Redesigning a nanobody against a TonB C-terminal domain

The starting design was a 124-residue nanobody that sat against a TonB C-terminal domain-containing protein from Bacteroidota, touching it mainly through two loops, CDR1 and CDR3.

The target sequence: MPVKQDYDGEFKTVQIQERFPDGLAGWTKFLEKNLNRDLPVNNGAPAGIYTVVVSFVVNKDGIISEVQAENDPGYGTGAEAVRAIRKGPNWIPAEQNGRKVVYRQRRPLALEFLRMDSNSSKM

The starting nanobody: QVQLVESGGGLVQAGGSLTLSCVASGRTLRLYSMGWFRQAPGKEREFVAAITRSGGTTNYADSVKGRFTISRDDAKNTVYLQMNSLKPEETAVYYCAANAVDTTERDLYWYQYWGQGTQVTVSS

This is the structural model for those sequences.
Amino acid sequence: MPVKQDYDGEFKTVQIQERFPDGLAGWTKFLEKNLNRDLPVNNGAPAGIYTVVVSFVVNKDGIISEVQAENDPGYGTGAEAVRAIRKGPNWIPAEQNGRKVVYRQRRPLALEFLRMDSNSSKM
Amino acid sequence: QVQLVESGGGLVQAGGSLTLSCVASGRTLRLYSMGWFRQAPGKEREFVAAITRSGGTTNYADSVKGRFTISRDDAKNTVYLQMNSLKPEETAVYYCAANAVDTTERDLYWYQYWGQGTQVTVSS
Repeated sequence: MPVKQDYDGEFKTVQIQERFPDGLAGWTKFLEKNLNRDLPVNNGAPAGIYTVVVSFVVNKDGIISEVQAENDPGYGTGAEAVRAIRKGPNWIPAEQNGRKVVYRQRRPLALEFLRMDSNSSKM
Repeated sequence: QVQLVESGGGLVQAGGSLTLSCVASGRTLRLYSMGWFRQAPGKEREFVAAITRSGGTTNYADSVKGRFTISRDDAKNTVYLQMNSLKPEETAVYYCAANAVDTTERDLYWYQYWGQGTQVTVSS
């Protein structure tokens, strides 16, 4: 078997995974700002936690593609998770042996929805 | 939102033991798999241990396997990390984390909720 690695292909494992700008704090803030927490409730969902695992490819320039929900708890949460990820900034690419590589990530978006006050707006 | 507060950190001599606690409020821990991570000065936050919602499956970093034990007591809304045979290189801030997906993932991006951390200092 050839041992030479194709650094232009999609990797299945990497030494350093993709990172969101400003790391974990940036990711948390991004989700807080960009997920529509009212969507499941407006679609009739009971209060609870709705988790969508989203996969996507990050290329060597940090550009995301192939954004997919791997599951859909319903009430529009699958599509909302995909929409939110697509709106995101470029990521810092994965690395293998010091080189930027293409890697598919999986990230859970856990949407904890509480019943809203009768004054309905996030504004 | 679930809020997590770690406690039990402190100064301990090498070879000693500590038990860390992570108490949740706002939500029941039954909803989450739980993890412990640590961050030494100048280093990235690294995985220590994780436990599923039922407690039936655990996962440990290789460096702590056999010495550390994660456990949960859902009646007390608390997760524990028992740390035995502590080494000076295990000096770090230890963080409790919660994951709504029922898995023992090592990747910190799988955990949505984090405590503020508790300092563990292991003297030589």

Residues are numbered sequentially along each chain, not by an antibody scheme. CDR1 lay against the target's Ile49 and Glu112. CDR3 stretched from the target's strands, around Thr51, Val53 and Pro108, to its helical residues Leu24 and Trp27, and included a salt bridge from binder Asp107 to target Arg107. Every structure and outcome here is a prediction, with no affinity measurement behind it. In each round, a script changed the best design so far, called the parent.

Round 1 made the change p.Ala100Thr in CDR3, where alanine only grazed the target's Ile49, Thr51 and Ala110. It was predicted to be very helpful and gave a new parent. Threonine packed against Ile49 and Ala110 and hydrogen-bonded to Thr51, although binder Gln112 lost its contact with Ala110. A side chain with both a methyl and a hydroxyl probably suited this partly greasy, partly polar patch.

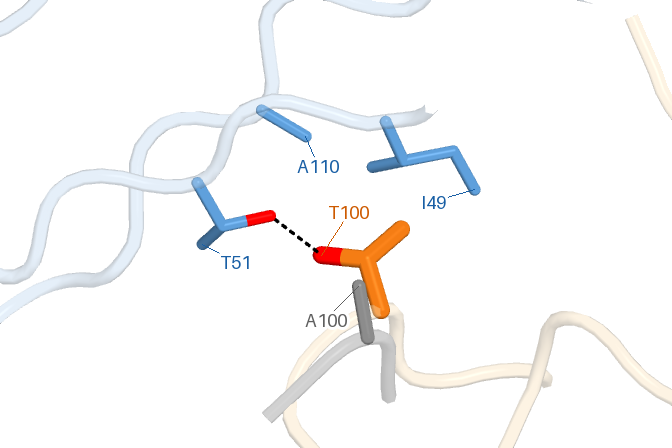
The change p.Ala100Thr, with the old side chain in gray, the new one in orange and target Ile49, Thr51 and Ala110 in blue. Each close-up shows one of several predicted models, with close polar atoms joined by dashes; the text goes by what most predictions agree on, which may be fewer bonds.

Round 2 tried p.Leu31Phe in CDR1, where leucine rested on target Ile49. The swap was predicted to be harmless but no gain, so the parent stayed. Phenylalanine touched the same residue, suggesting that the larger ring found nothing more to use.

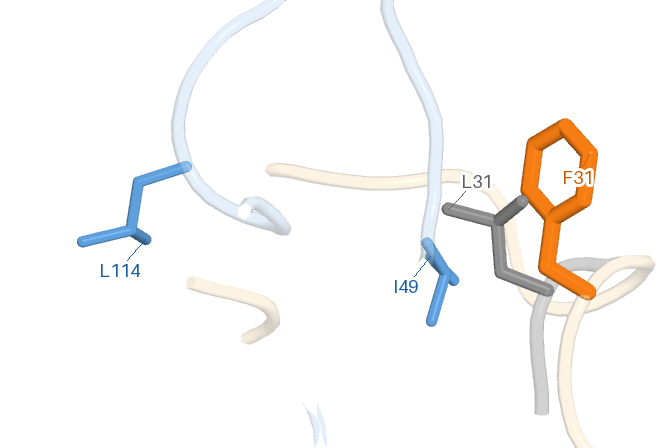
The change p.Leu31Phe beside target Ile49 and Leu114.

Round 3 paired p.Arg27Leu in CDR1 with p.Tyr111Glu in CDR3. The arginine formed a salt bridge with target Glu112 and leaned on Leu114, while the tyrosine had no lasting contact. Together they were predicted to be harmful. The nanobody took a different pose, with its Leu27 off the target and its Glu111 touching target Leu24 and pairing with Arg107. The new salt bridge apparently did not make up for the old arrangement.

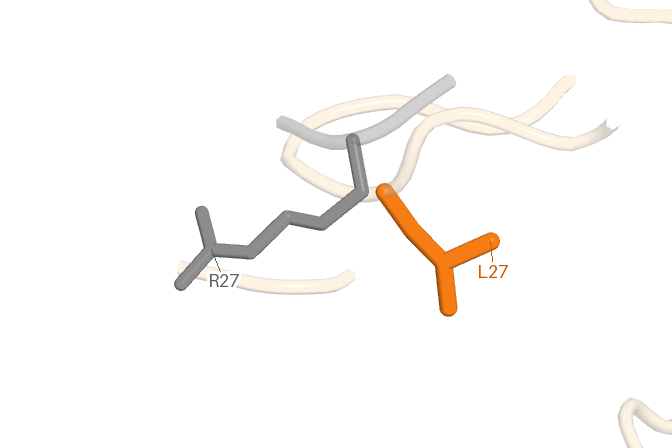
The change p.Arg27Leu, with the old binder laid onto the new pose and no target residue near enough to draw.

Round 4 combined p.Arg27Lys, p.Thr100Phe, p.Val101Gln and p.Trp110Phe. On the target, the arginine met Glu112 and Leu114, the threonine met Ile49, Thr51 and Ala110, the valine touched Thr51, and the tryptophan covered Val53, Arg106 and Pro108. This set was predicted to be very harmful. No reliable pose emerged. Crowding at binder position 100 was one possible cause, but no single change could be blamed.

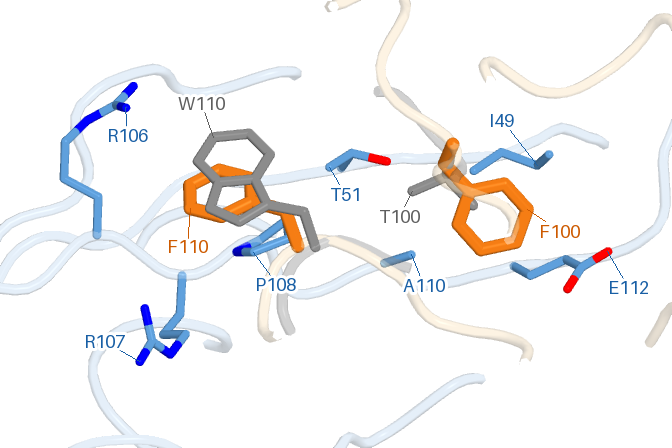
The changes p.Thr100Phe and p.Trp110Phe among target residues including Ile49, Thr51, Pro108 and Ala110.

Round 5 tested p.Trp110Phe alone, replacing the CDR3 ring that lay across target Val53, Arg106 and Pro108. It was predicted to be harmful. Phenylalanine kept Arg106 and Pro108, and binder Gln112 regained target Ala110, but the Val53 contact disappeared. In this pose, the smaller ring seemed too short to span the patch.

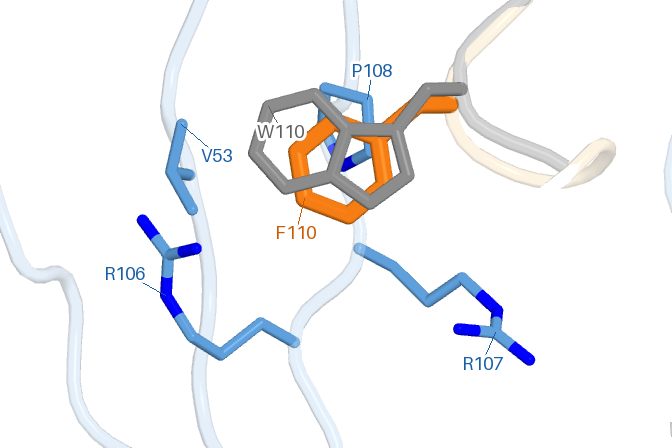
The change p.Trp110Phe with target Val53, Arg106, Arg107 and Pro108.

In round 6, p.Tyr109Met replaced a CDR3 tyrosine that nestled against target Gly23, Leu24, Trp27 and Arg107 and hydrogen-bonded to the Leu24 backbone. Predicted to be harmless, with no real advantage, it left the parent in place. Methionine still reached Leu24, Trp27 and Arg107, so flexible hydrophobic packing appeared sufficient without the hydrogen bond.

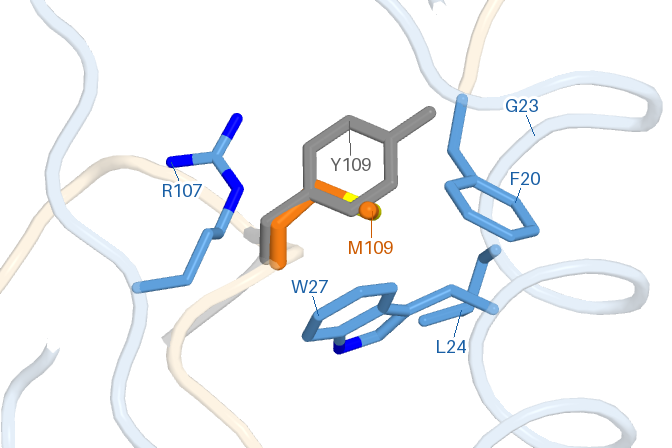
The change p.Tyr109Met with target Phe20, Gly23, Leu24, Trp27 and Arg107.

Round 7 brought p.Arg27Lys and p.Tyr32Glu to CDR1. Both old residues engaged target Glu112, by a salt bridge and a hydrogen bond respectively, and the arginine also touched Leu114 and the tyrosine Ile49. The pair was predicted to be harmful. Neither replacement held a steady contact, and the pose shifted, bringing binder Tyr109 against target Arg19 and Phe20. The new glutamate may have been repelled by Glu112, though its effect was not isolated.

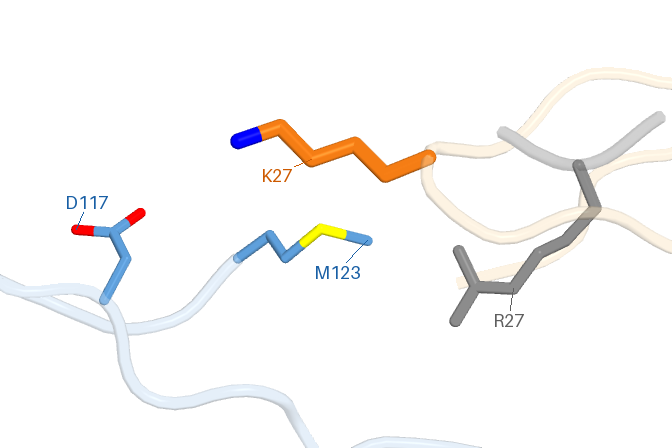
The change p.Arg27Lys with target Asp117 and Met123, the old binder laid onto the new pose.

Round 8 introduced p.Leu108Met at a CDR3 position that leaned on target Leu24. The change was predicted to be helpful and was carried forward. Methionine touched the same leucine, so the contacts did not explain the gain, though an unbranched chain may have settled more easily against the helix.

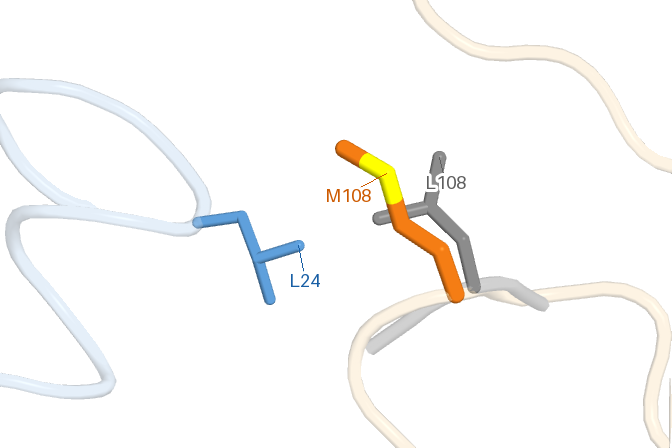
The change p.Leu108Met beside target Leu24.

Round 9 applied p.Trp110Phe to this new parent, whose tryptophan still covered target Val53, Arg106 and Pro108. This time it was predicted to be very harmful. Phenylalanine again lost Val53, supporting the idea that reach mattered, but the contacts did not show why the penalty grew.

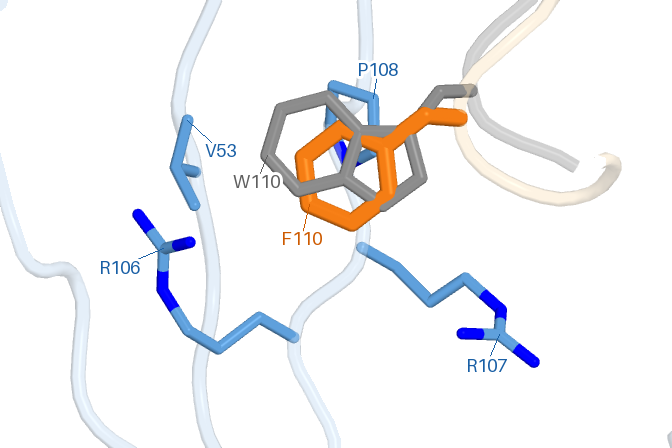
The change p.Trp110Phe against target Val53, Arg106, Arg107 and Pro108.

Round 10 tried p.Tyr109Leu, at the tyrosine that met target Gly23, Leu24, Trp27 and Arg107. Leucine was predicted to be harmful. It added target Trp91 but gave up Gly23 and the hydrogen bond to Leu24. Methionine had lost those too without penalty, so leucine's shorter, branched shape was the likelier problem in this setting.

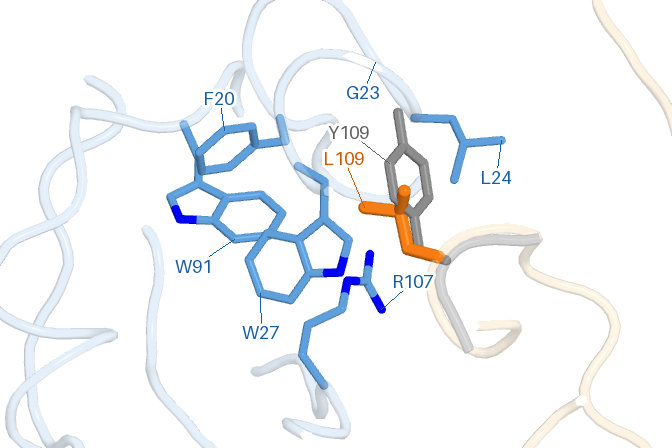
The change p.Tyr109Leu among target residues including Leu24, Trp27, Trp91 and Arg107.

Round 11 combined p.Ser54Leu, p.Thr100Phe, p.Met108Pro and p.Trp110Phe. The serine, in CDR2, had no steady contact, the methionine touched target Leu24, and the threonine and tryptophan held the target's strands around Thr51 and Val53. The combination was predicted to be very harmful. The nanobody could not be placed with confidence. The tryptophan swap had already hurt alone, and a bulky residue 100 or a backbone-restricting proline may have added strain in CDR3.

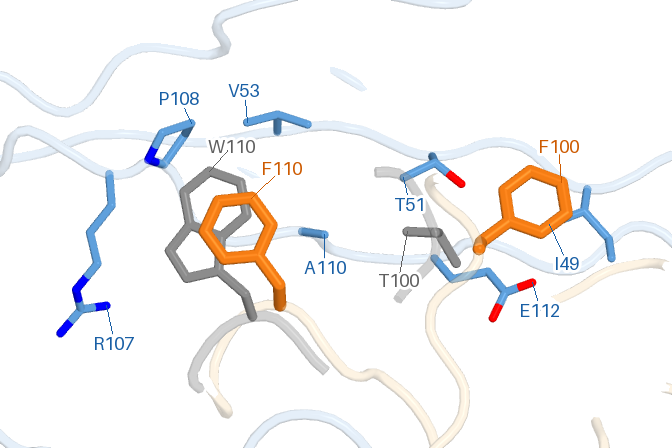
The changes p.Trp110Phe and p.Thr100Phe among target residues including Ile49, Thr51, Val53 and Pro108.

In round 12, p.Thr100Ile replaced the threonine that sat against target Ile49 and Ala110 and hydrogen-bonded to Thr51. This single change was predicted to be very harmful, and it left no dependable pose. Isoleucine branches as threonine does but carries an ethyl group in place of the hydroxyl, which suggested that the site tolerated purely greasy bulk poorly.

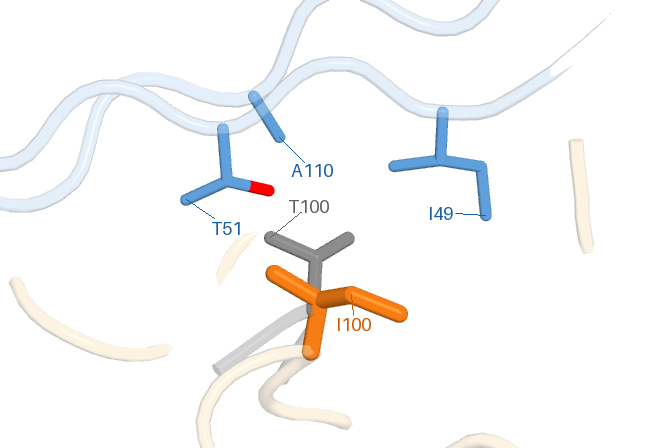
The change p.Thr100Ile with target Ile49, Thr51 and Ala110.

Round 13 made p.Tyr109Lys, again at the tyrosine lodged among target Gly23, Leu24, Trp27 and Arg107. Lysine was predicted to be very harmful. In a shifted pose it kept Arg107 and hydrogen-bonded to target Gln17, but left Leu24 and Trp27. Burying a charge against those hydrophobic residues was probably too costly.

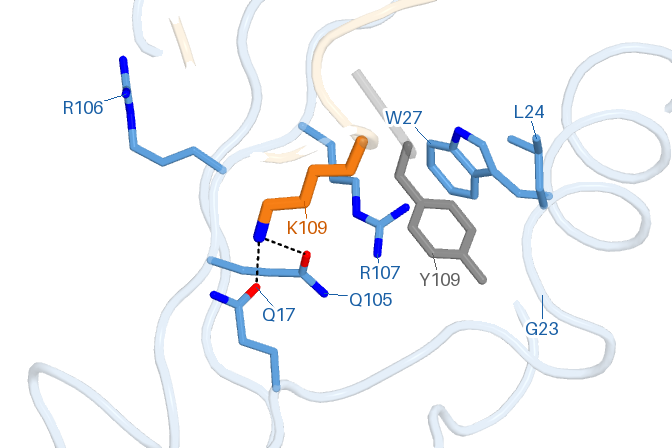
The change p.Tyr109Lys among target residues including Gln17, Leu24, Trp27 and Arg107.

Round 14 combined p.Thr52Ser, p.Asn99His, p.Tyr109Leu and p.Trp110Phe. The threonine in CDR2 and the asparagine in CDR3 had no lasting contacts. The tyrosine occupied the target's Leu24 and Trp27 patch, and the tryptophan covered Val53, Arg106 and Pro108. The set was predicted to be helpful and became the parent, although two of its changes had been harmful alone.

The pose shifted. Binder Leu109 packed against target Leu24, Trp27 and Trp91, and its backbone hydrogen-bonded to Trp27. Binder Phe110 now reached target Val53, Pro108, Leu109 and Ala110. The binder's Val101 gained target Val53, its Gln112 bonded to the Ala110 backbone and its Tyr113 settled against Glu112, while CDR1 lost its salt bridge and some packing on Ile49. The shift plausibly let the smaller side chains fit. Binder Ser52 and His99 made no steady contacts, so any contribution from them was presumably indirect.

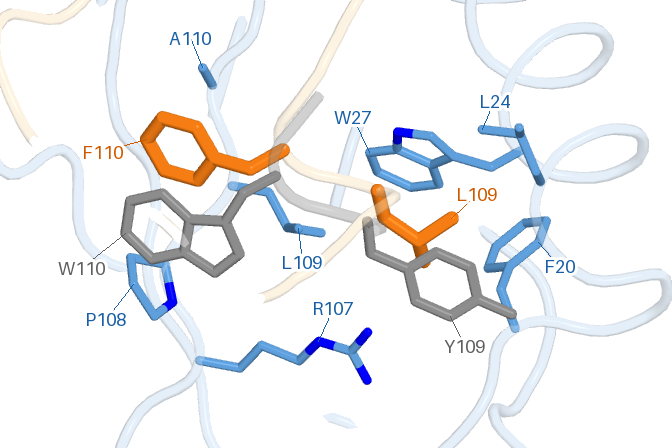
The changes p.Tyr109Leu and p.Trp110Phe among target residues including Leu24, Trp27, Pro108 and Ala110.

Round 15 paired p.Tyr32Phe with p.Thr100Asn. The tyrosine by now had no steady partner, while the threonine touched target Ile49 and hydrogen-bonded to Thr51. The pair was predicted to be helpful, and both changes were kept. Phenylalanine restored packing on Ile49, and asparagine preserved both of threonine's interactions. The recovered hydrophobic contact could explain the gain, but neither change was tested alone.

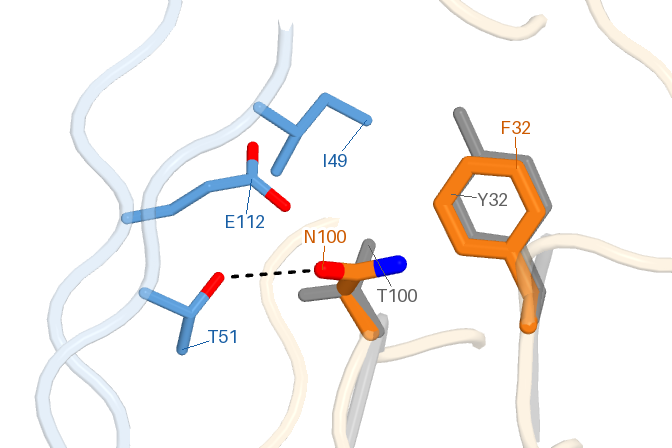
The changes p.Thr100Asn and p.Tyr32Phe with target Ile49, Thr51 and Glu112.

Round 16 made p.Phe32Leu, p.Asp107Tyr, p.Leu109Gly and p.Tyr113Asn. On the target, the phenylalanine touched Ile49, the aspartate paired with Arg107, the leucine met Leu24, Trp27 and Trp91, and the tyrosine bonded to Glu112. These changes were predicted to be very harmful. In a different pose, binder Leu32 and Asn113 had no steady partners. Binder Tyr107 bonded to target Glu18 and lay against its Trp91, Arg107 and Leu109, while the glycine made only a backbone hydrogen bond with target Phe20. Losing several anchors at once likely outweighed the new contacts.

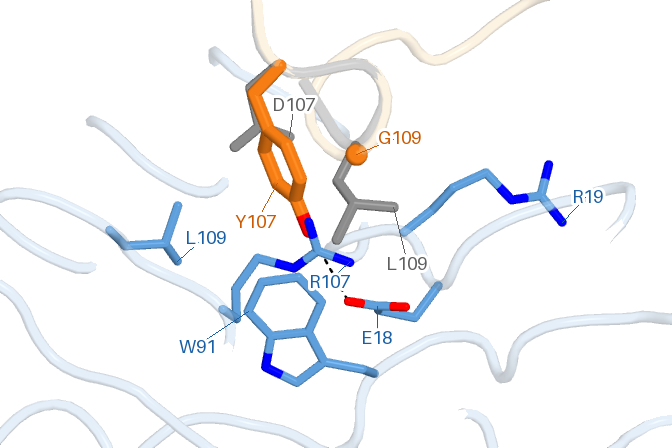
The changes p.Leu109Gly and p.Asp107Tyr with target Glu18, Arg19, Trp91, Arg107 and Leu109, the old binder laid onto the new pose.

Round 17 joined p.Glu105Phe to p.Phe110Trp in CDR3. The glutamate only brushed target Pro108, while the phenylalanine covered target Val53, Pro108, Leu109 and Ala110. The result was predicted to be very harmful, with no trustworthy pose to inspect. Two larger side chains may have crowded the loop, but that remained a guess.

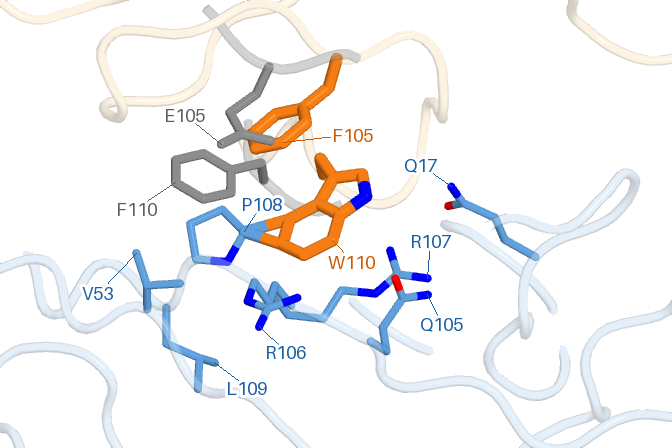
The changes p.Phe110Trp and p.Glu105Phe among target residues including Val53, Arg106, Pro108 and Leu109.

Round 18 combined p.Asn100Ala, p.Met108Pro, p.Leu109Tyr and p.Phe110Trp. The asparagine met target Ile49 and Thr51, the methionine now just grazed Leu24, and the leucine and phenylalanine filled the patches around target Trp27 and Val53. This set was predicted to be very harmful. Tyrosine and tryptophan retained those patches, the tyrosine adding target Phe20 and Gly23, and both the proline and binder Arg45 touched Leu24. Alanine kept Ile49 and bonded through its backbone to target Glu112, but lost Thr51. Binder Val101 and Tyr113 also lost packing. Those losses or proline's rigidity may have outweighed the additions.

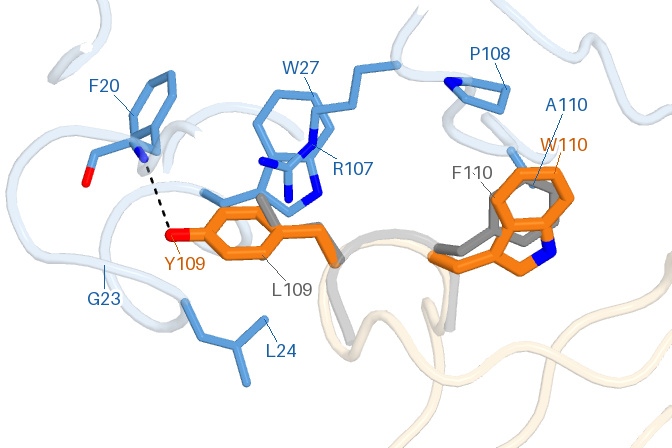
The changes p.Leu109Tyr and p.Phe110Trp among target residues including Phe20, Leu24, Trp27 and Pro108.

The best design came from round 15 and was predicted to be far better than the start, with a confidently modelled interface. It carried p.Tyr32Phe, p.Thr52Ser, p.Asn99His, p.Ala100Asn, p.Leu108Met, p.Tyr109Leu and p.Trp110Phe.

Its sequence: QVQLVESGGGLVQAGGSLTLSCVASGRTLRLFSMGWFRQAPGKEREFVAAISRSGGTTNYADSVKGRFTISRDDAKNTVYLQMNSLKPEETAVYYCAAHNVDTTERDMLFYQYWGQGTQVTVSS

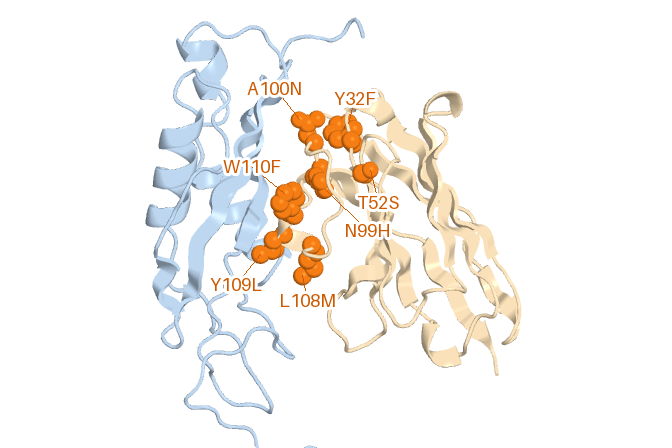
The whole final complex, with the target in pale blue, the binder in pale orange and side chains that differ from the start as orange spheres.

The predictions favored a binder whose CDR3 covered two hydrophobic patches on this target. Binder position 109 suited an uncharged, hydrophobic side chain against target Leu24 and Trp27, and position 110 an aromatic ring that reached target Val53. Tyrosine or methionine followed by tryptophan served in the original pose, and leucine followed by phenylalanine in the shifted one. At binder position 100, the predictions favored a small polar residue, threonine or asparagine, that could hydrogen-bond to target Thr51, and at 108 they preferred methionine to leucine.

Around that core, the favored design set its Arg27 and Phe32 on target Ile49, its Asp107 against target Arg107, its Gln112 and Tyr113 on target Glu112, and its framework Trp114 on target Leu24. The predictions argued against greasy bulk at binder position 100, lysine at 109, and shrinking the ring at 110 on its own. Proline at 108 and glutamate at 32 also looked unfavorable, though each appeared only alongside other changes.